A cysteine at the end of a short, glycine-rich loop marks this otherwise mostly helical site on chorismate mutase from [Eubacterium] infirmum.

Target sequence: MIELKKCRDKIDGIDREILKLFEERMHVVRDVADIKKANGIGICDSVRERELIKDKKDMGEGELSEYVEALFEKIMELSKQYQSRCLEEKL

Starting minibinder, 83 residues: GEVKILSPAELKAAKAELRKALKEQLKASDLNMKYFKKYEKAKDKGEDAEAAKAAYEKYEKEVEDLDELQKKLIKAINATENN

Computed backbone of the complex, before any changes:
């Protein structure tokens, strides 16, 4: 059971890095929303979104690629939600 | 064309319309993704993909139409408030 705890501790550390990077990404997303508002650009670009998700899926290790796809689908969903919220705050 | 400067009442209406369009577009965007994935899976399996194709194309069109509406509203709001 000590080996399981070591794995859980490693995962806890990794999760802190994931959280940090996700928040950094979302800060950039806020800047993107501001630029889009200033330039009269809409939030959603389905073609770009599908291309980005495919690129990340292709970068993933073989057995992990479908999980990477699902992850970035969720990241893009949350990104669009946050952009919409940021735009609404500026109205 | 030039972007029209909005009256106070028109500005309020444009902002309300933009908030509604943003919410509708998020829903359409999620459904577009959902049915695009269903279409891809059916095609990969050699299964009938016509219903999924029609659905994702419908929602893709809705996303595009709402994007055009957003662009128009944002530009009008910006022109009015930055004038």
């Amino acid at each position: 059971m000590i080996e399981l705890k070591k794995c859980r501790d490693k995962i806890d550390g990794i999760d802190r890095e994931i959280l940090k990077l996700f928040e950094e990404r979302m800060h950039v997303v806020r800047d993107v929303a501001d630029i889009k508002k200033a330039n009269g650009i809409g939030i959603c670009d389905s073609v770009r979104e599908r291309e980005l998700i495919k690129d990340k899926k292709d970068m993933g290790e073989g057995e992990l690629s479908e999980y990477v796809e699902a992850l970035f689908e969720k990241i893009m969903e949350l990104s669009k939600q946050y952009q919409s919220r940021c735009l609404e705050e500026k109205l | 064309g030039e972007v029209k400067i909005l009256s106070p009442a028109e500005l309020k209406a444009a902002k309300a319309e933009l908030r509604k369009a943003l919410k509708e577009q998020l829903k359409a965007s999620d459904l577009n993704m959902k049915y695009f994935k269903k279409y891809e899976k059916a095609k990969d399996k050699g299964e009938d993909a016509e219903a999924a194709k029609a659905a994702y194309e419908k929602y893709e069109k809705e996303v595009e139409d709402l994007d055009e509406l957003q662009k128009k509203l944002i530009k009008a709001i910006n022109a009015t408030e930055n004038n």

All structures and binding outcomes here are computer predictions, not measurements. Target residues are labelled as such, and all others belong to the binder. The binder's first helix lies along the target's helices, while its second meets the loop from target Gly40 to Cys44. Each trial mutates the reference, meaning the best design so far.

The first trial puts histidine in place of Lys71, and the variant is predicted to tie with the reference on affinity. Lysine only grazes the loop, whereas histidine hydrogen-bonds to the backbone of target Gly40. Lys75 loses its contact with that glycine, perhaps cancelling the gain. The mutation is not kept.

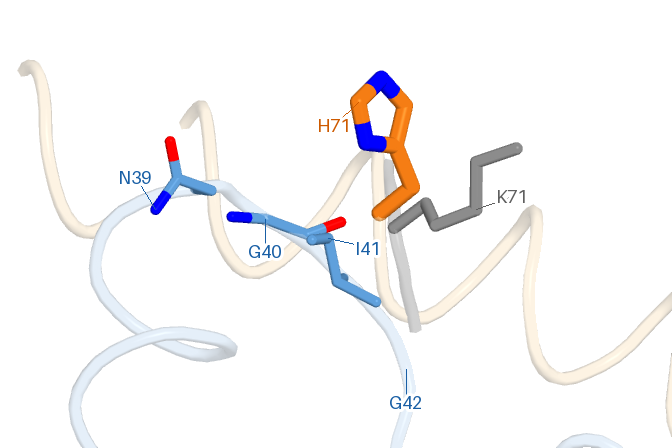
Histidine (orange) in place of Lys71 (gray), beside target Gly40, Ile41 and Gly42 (blue). Only one of the repeated predictions is pictured each time, with dashes for its possible hydrogen bonds; the text goes by what most predictions agree on, which may be fewer bonds.

For isoleucine in place of Phe36 and arginine in place of Lys37, predicted affinity is flat. Isoleucine gives up most of the ring's contact with target Arg50, while arginine preserves the salt bridge to target Glu73. The reference stands.

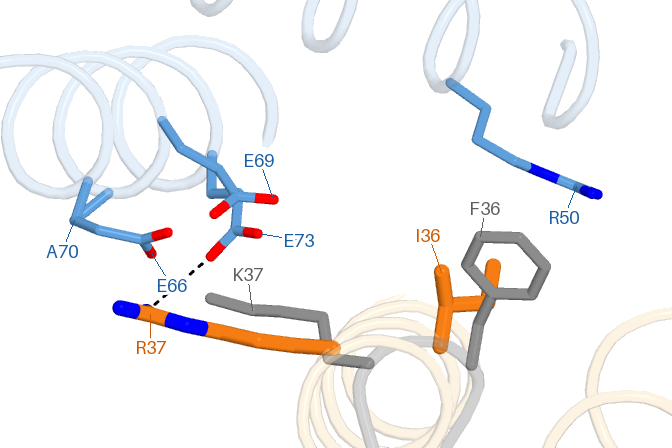
Isoleucine in place of Phe36 and arginine in place of Lys37, with target Arg50 and Glu73.

With methionine in place of Lys15 and leucine in place of Lys71, the modelled complex seems far more loosely bound. The lysines rest on target Leu91 and brush the loop, respectively. The variant cannot be placed reliably, so contacts offer no explanation, and both mutations are dropped.

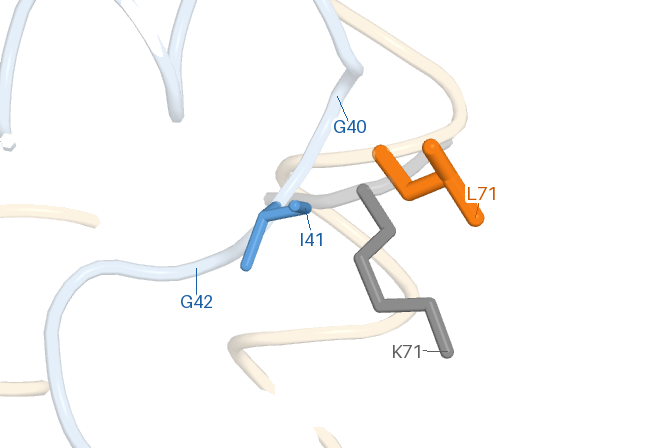
Leucine in place of Lys71, with target Gly40, Ile41 and Gly42.

Leucine in place of Lys37 beats the reference on predicted affinity. The salt bridge to target Glu73 goes, but leucine lies against target Ile53, Glu69 and Glu73, and a like-charge approach between binder Glu40 and target Glu69 disappears. This patch probably rewards covering the isoleucine and the glutamates' carbon stems more than an exposed ion pair. The variant becomes the reference.

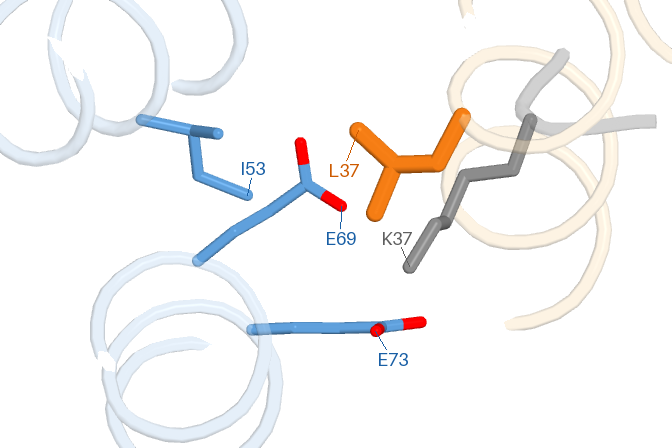
Leucine in place of Lys37, with target Ile53, Glu69 and Glu73.

Lysine in place of both Asp30 and Glu60 leaves computed affinity level. Position 30 trades a salt bridge with target Lys80 for one with target Glu77, previously a like-charged neighbour. Position 60 loses its bridge to target Arg50, and Asn32 loses its hydrogen bonds to the target. Gain and loss may offset each other, and the pair is set aside.

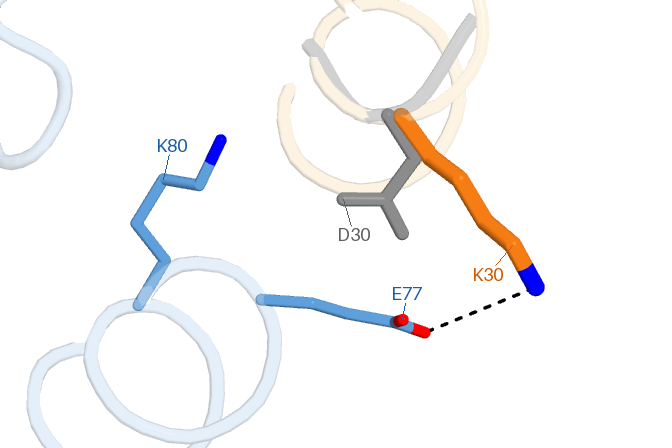
Lysine in place of Asp30, with target Glu77 and Lys80.

With tyrosine in place of Met33 and valine in place of Ile77, binding is predicted to loosen. Tyrosine hydrogen-bonds to target Glu73 and shifts its packing from target Glu49 to Arg50, but Leu37 loses target Glu69 and Glu73, suggesting crowding. Valine gives up a faint touch on target Leu91. Either mutation could be responsible, and neither stays.

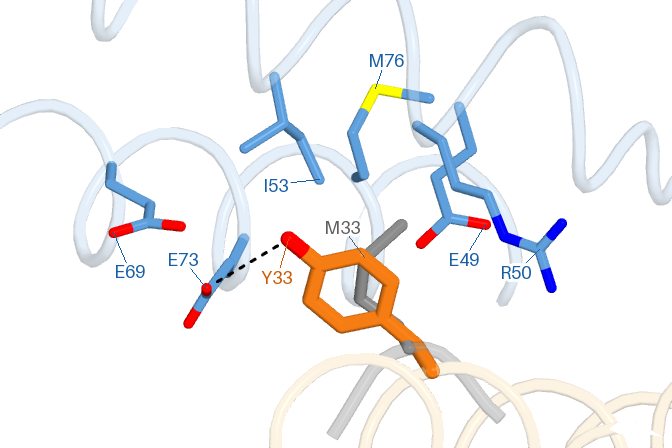
Tyrosine in place of Met33, with target Glu49, Arg50, Ile53 and Glu73.

The variant with tyrosine in place of Phe36 and asparagine in place of Asp67 wins on predicted affinity. Either ring rests on target Arg50. Where aspartate hardly reaches the loop, asparagine sits against target Gly42 and hydrogen-bonds to the backbone of target Cys44. An amide can donate to a backbone carbonyl as a carboxylate cannot, but the trial does not separate the mutations. Both carry forward.

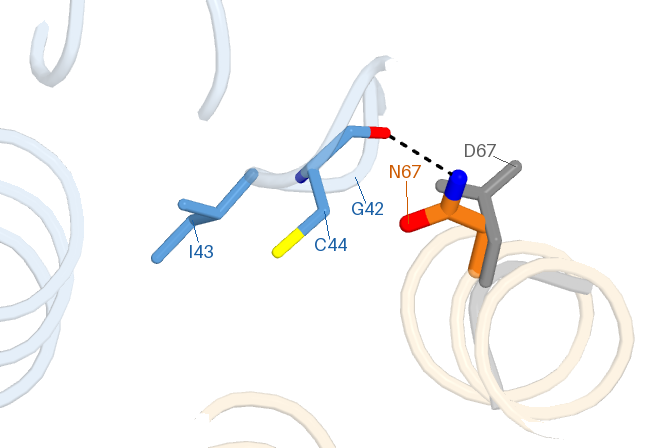
Asparagine in place of Asp67, with target Gly42, Ile43 and Cys44.

For lysine in place of Leu22 and arginine in place of Lys34, predicted affinity is sharply down. Leu22 nestles against target Ile43 and Leu87, while Lys34 only skims target Glu73. A charge in that hydrophobic patch is a plausible cause, but there is no trustworthy model of the new contacts. Both are discarded.

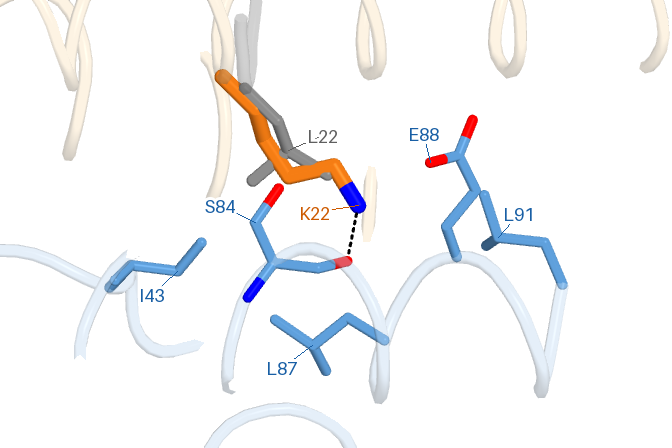
Lysine in place of Leu22, with target Ile43 and Leu87.

With methionine in place of Ile74, the modelled complex seems about as tightly bound. Methionine keeps the contacts with target Lys37 and Gly40 and adds target Ile41, without evident benefit. Isoleucine stays.

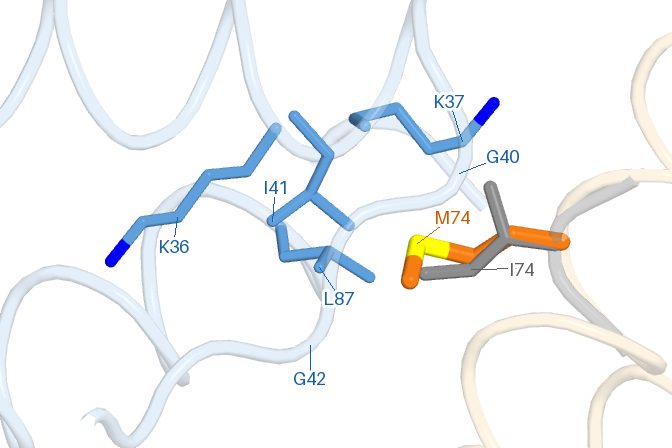
Methionine in place of Ile74, with target Lys37, Gly40 and Ile41.

Methionine in place of Leu22, together with threonine in place of Asp30, ties with the reference on computed affinity. Methionine retains leucine's partners and extends to target Ser84 and Glu88. Threonine removes the like charge near target Glu77 but also the bridge to target Lys80. Neither is adopted.

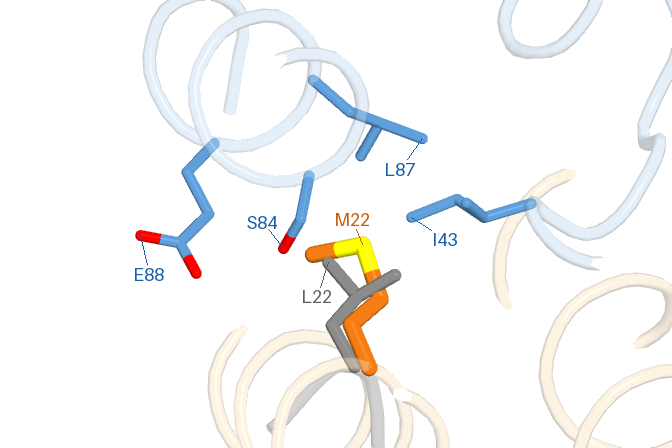
Methionine in place of Leu22, with target Ile43, Ser84, Leu87 and Glu88.

Glutamine in place of Glu24 reads flat for predicted affinity. Neither side chain makes a lasting contact with the target from this spot on the first helix, and the reference is unchanged.

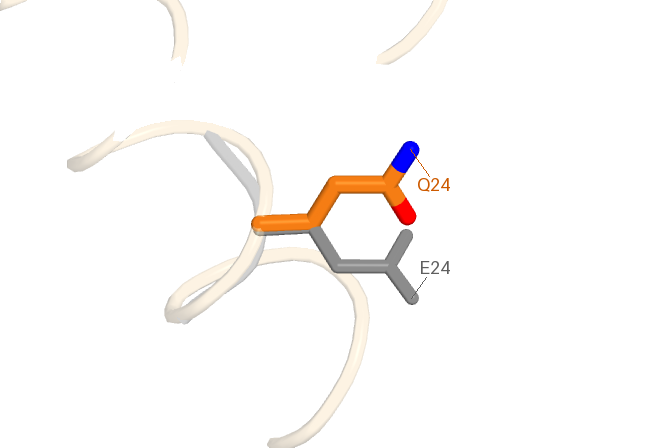
Glutamine in place of Glu24, with no target residue near enough to draw.

With tyrosine in place of Leu66, the complex is expected to hold about as tightly. Neither residue steadily engages the target from the second helix. Ser29 and Asp30 lose some packing at no apparent cost, and leucine remains.

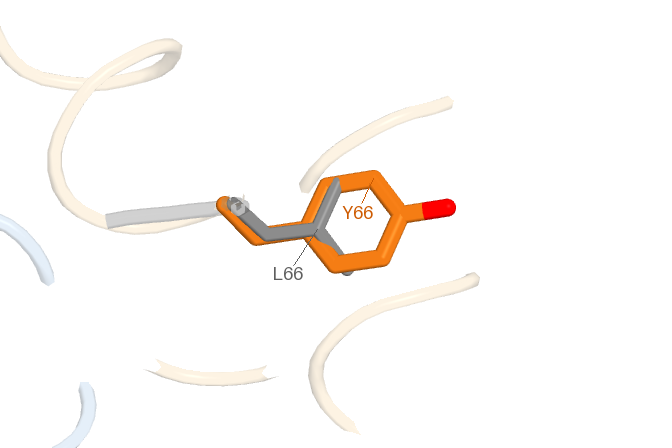
Tyrosine in place of Leu66, with no target residue nearby.

The variant with asparagine in place of Lys71 and glutamine in place of Asn78 loses on predicted affinity. Asn71 adds a hydrogen bond to the backbone of target Gly42. Gln78 keeps the backbone bond to target Lys37 but exchanges the side-chain bond for packing, and Leu18 leaves target Leu87. The longer amide may fit less well, though it is not tested alone. Both are dropped.

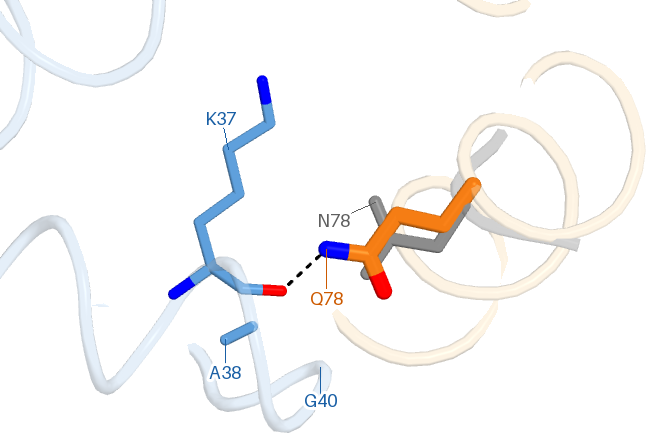
Glutamine in place of Asn78, with target Lys37, Ala38 and Gly40.

For tyrosine in place of Gln25 and histidine in place of Leu37, computed affinity is down. Tyrosine keeps target Cys44 and adds target Ile43 and Lys80, but histidine holds only target Glu69, releasing target Ile53 and Glu73. Losing leucine's coverage may outweigh the new packing. The reference stands.

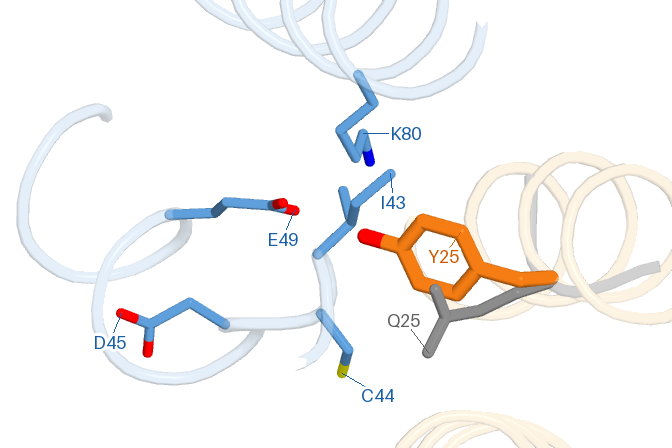
Tyrosine in place of Gln25, with target Ile43, Cys44 and Lys80.

With tyrosine in place of Ser29 and glutamine in place of Asn32, the predicted complex seems much more loosely bound. Glutamine preserves the hydrogen bond to target Ser46. Tyrosine bonds to target Glu49 instead of Lys80 and leans on target Glu77, while Arg19, Asp30 and Met33 each lose packing. The ring may be too bulky here, and the pair is rejected.

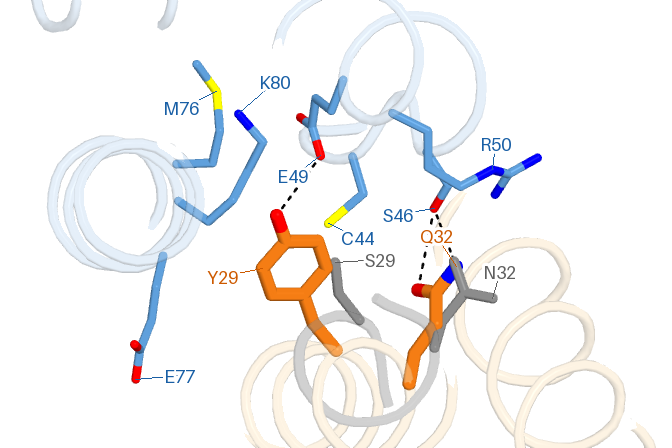
Tyrosine in place of Ser29 and glutamine in place of Asn32, with target Ser46, Glu49, Glu77 and Lys80.

Lysine in place of Asp30, combined with histidine in place of Lys71, wins against the reference on predicted affinity. Lys30 turns the repulsion with target Glu77 into a salt bridge, and His71 replaces simple contact with target Gly40 by a backbone hydrogen bond. Each appeared earlier in a tie, so the pairing, the retained Glu60 or the intervening mutations may matter. Both are kept.

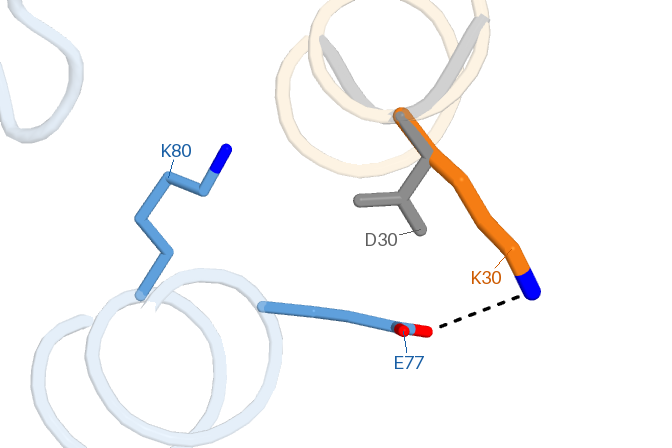
Lysine in place of Asp30, with target Glu77 and Lys80.

Methionine in place of Leu37 and glutamine in place of Ile74 send predicted affinity down. Methionine keeps target Ile53 and Glu69 but misses target Glu73. Glutamine touches the same residues as isoleucine with a more polar surface, and Asn78 loses its bond to the side chain of target Lys37. Either change could contribute, and neither is retained.

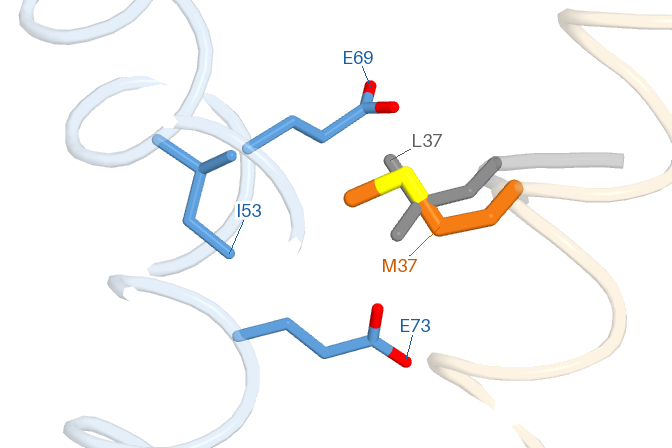
Methionine in place of Leu37, with target Ile53, Glu69 and Glu73.

With tyrosine in place of Ile74, the modelled complex seems more loosely bound. The ring keeps target Lys37 and Gly40 and reaches target Leu87, but Leu18 loses that same leucine, suggesting that tyrosine displaces a better contact. Isoleucine stays.

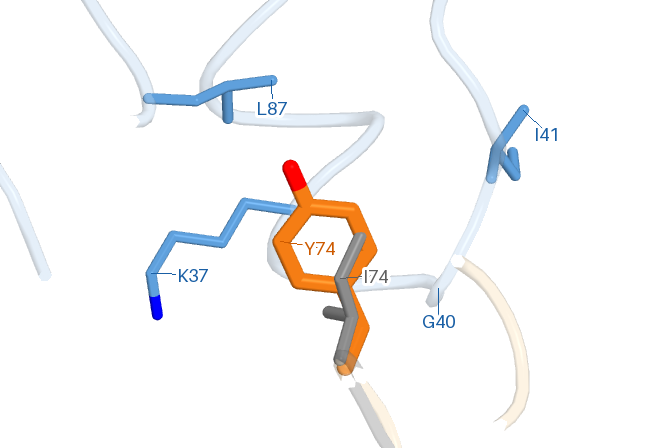
Tyrosine in place of Ile74, with target Lys37, Gly40 and Leu87.

The best design carries Lys30, Tyr36, Leu37, Asn67 and His71, and is predicted to bind far better than the starting one.

Final sequence: GEVKILSPAELKAAKAELRKALKEQLKASKLNMKYYLKYEKAKDKGEDAEAAKAAYEKYEKEVEDLNELQHKLIKAINATENN

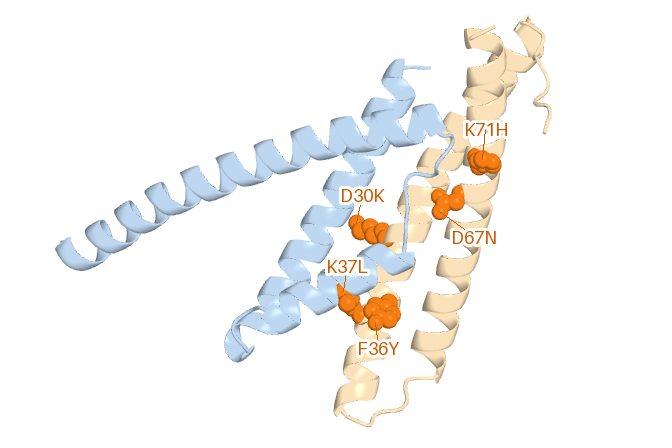
The final complex, with the target pale blue, the binder pale orange and the mutated side chains as orange spheres.

Along the first helix, the predictions favor aliphatic side chains on two patches: Leu18 and Leu22 at the cluster of target Ile43, Leu87 and Leu91, and Met33 and Leu37 around target Ile53. Leu37 is the only gain traced to a single mutation. Nearby, the favored design pairs Lys30 with target Glu77, a small Ser29 with target Lys80, and Glu60 and an aromatic residue 36 with target Arg50. Along the second helix, it offers hydrogen bonds to the target's loop backbone from Asn67, Gln70 and His71, with Ile74 and Asn78 holding target Lys37.

The predictions disfavor tyrosine at binder position 74 and, on the evidence of paired mutations only, a charge at 22, large rings at 29 or 33, replacing Leu37 and lengthening Asn78. Extra contacts are not expected to help when they cost neighbouring residues their own.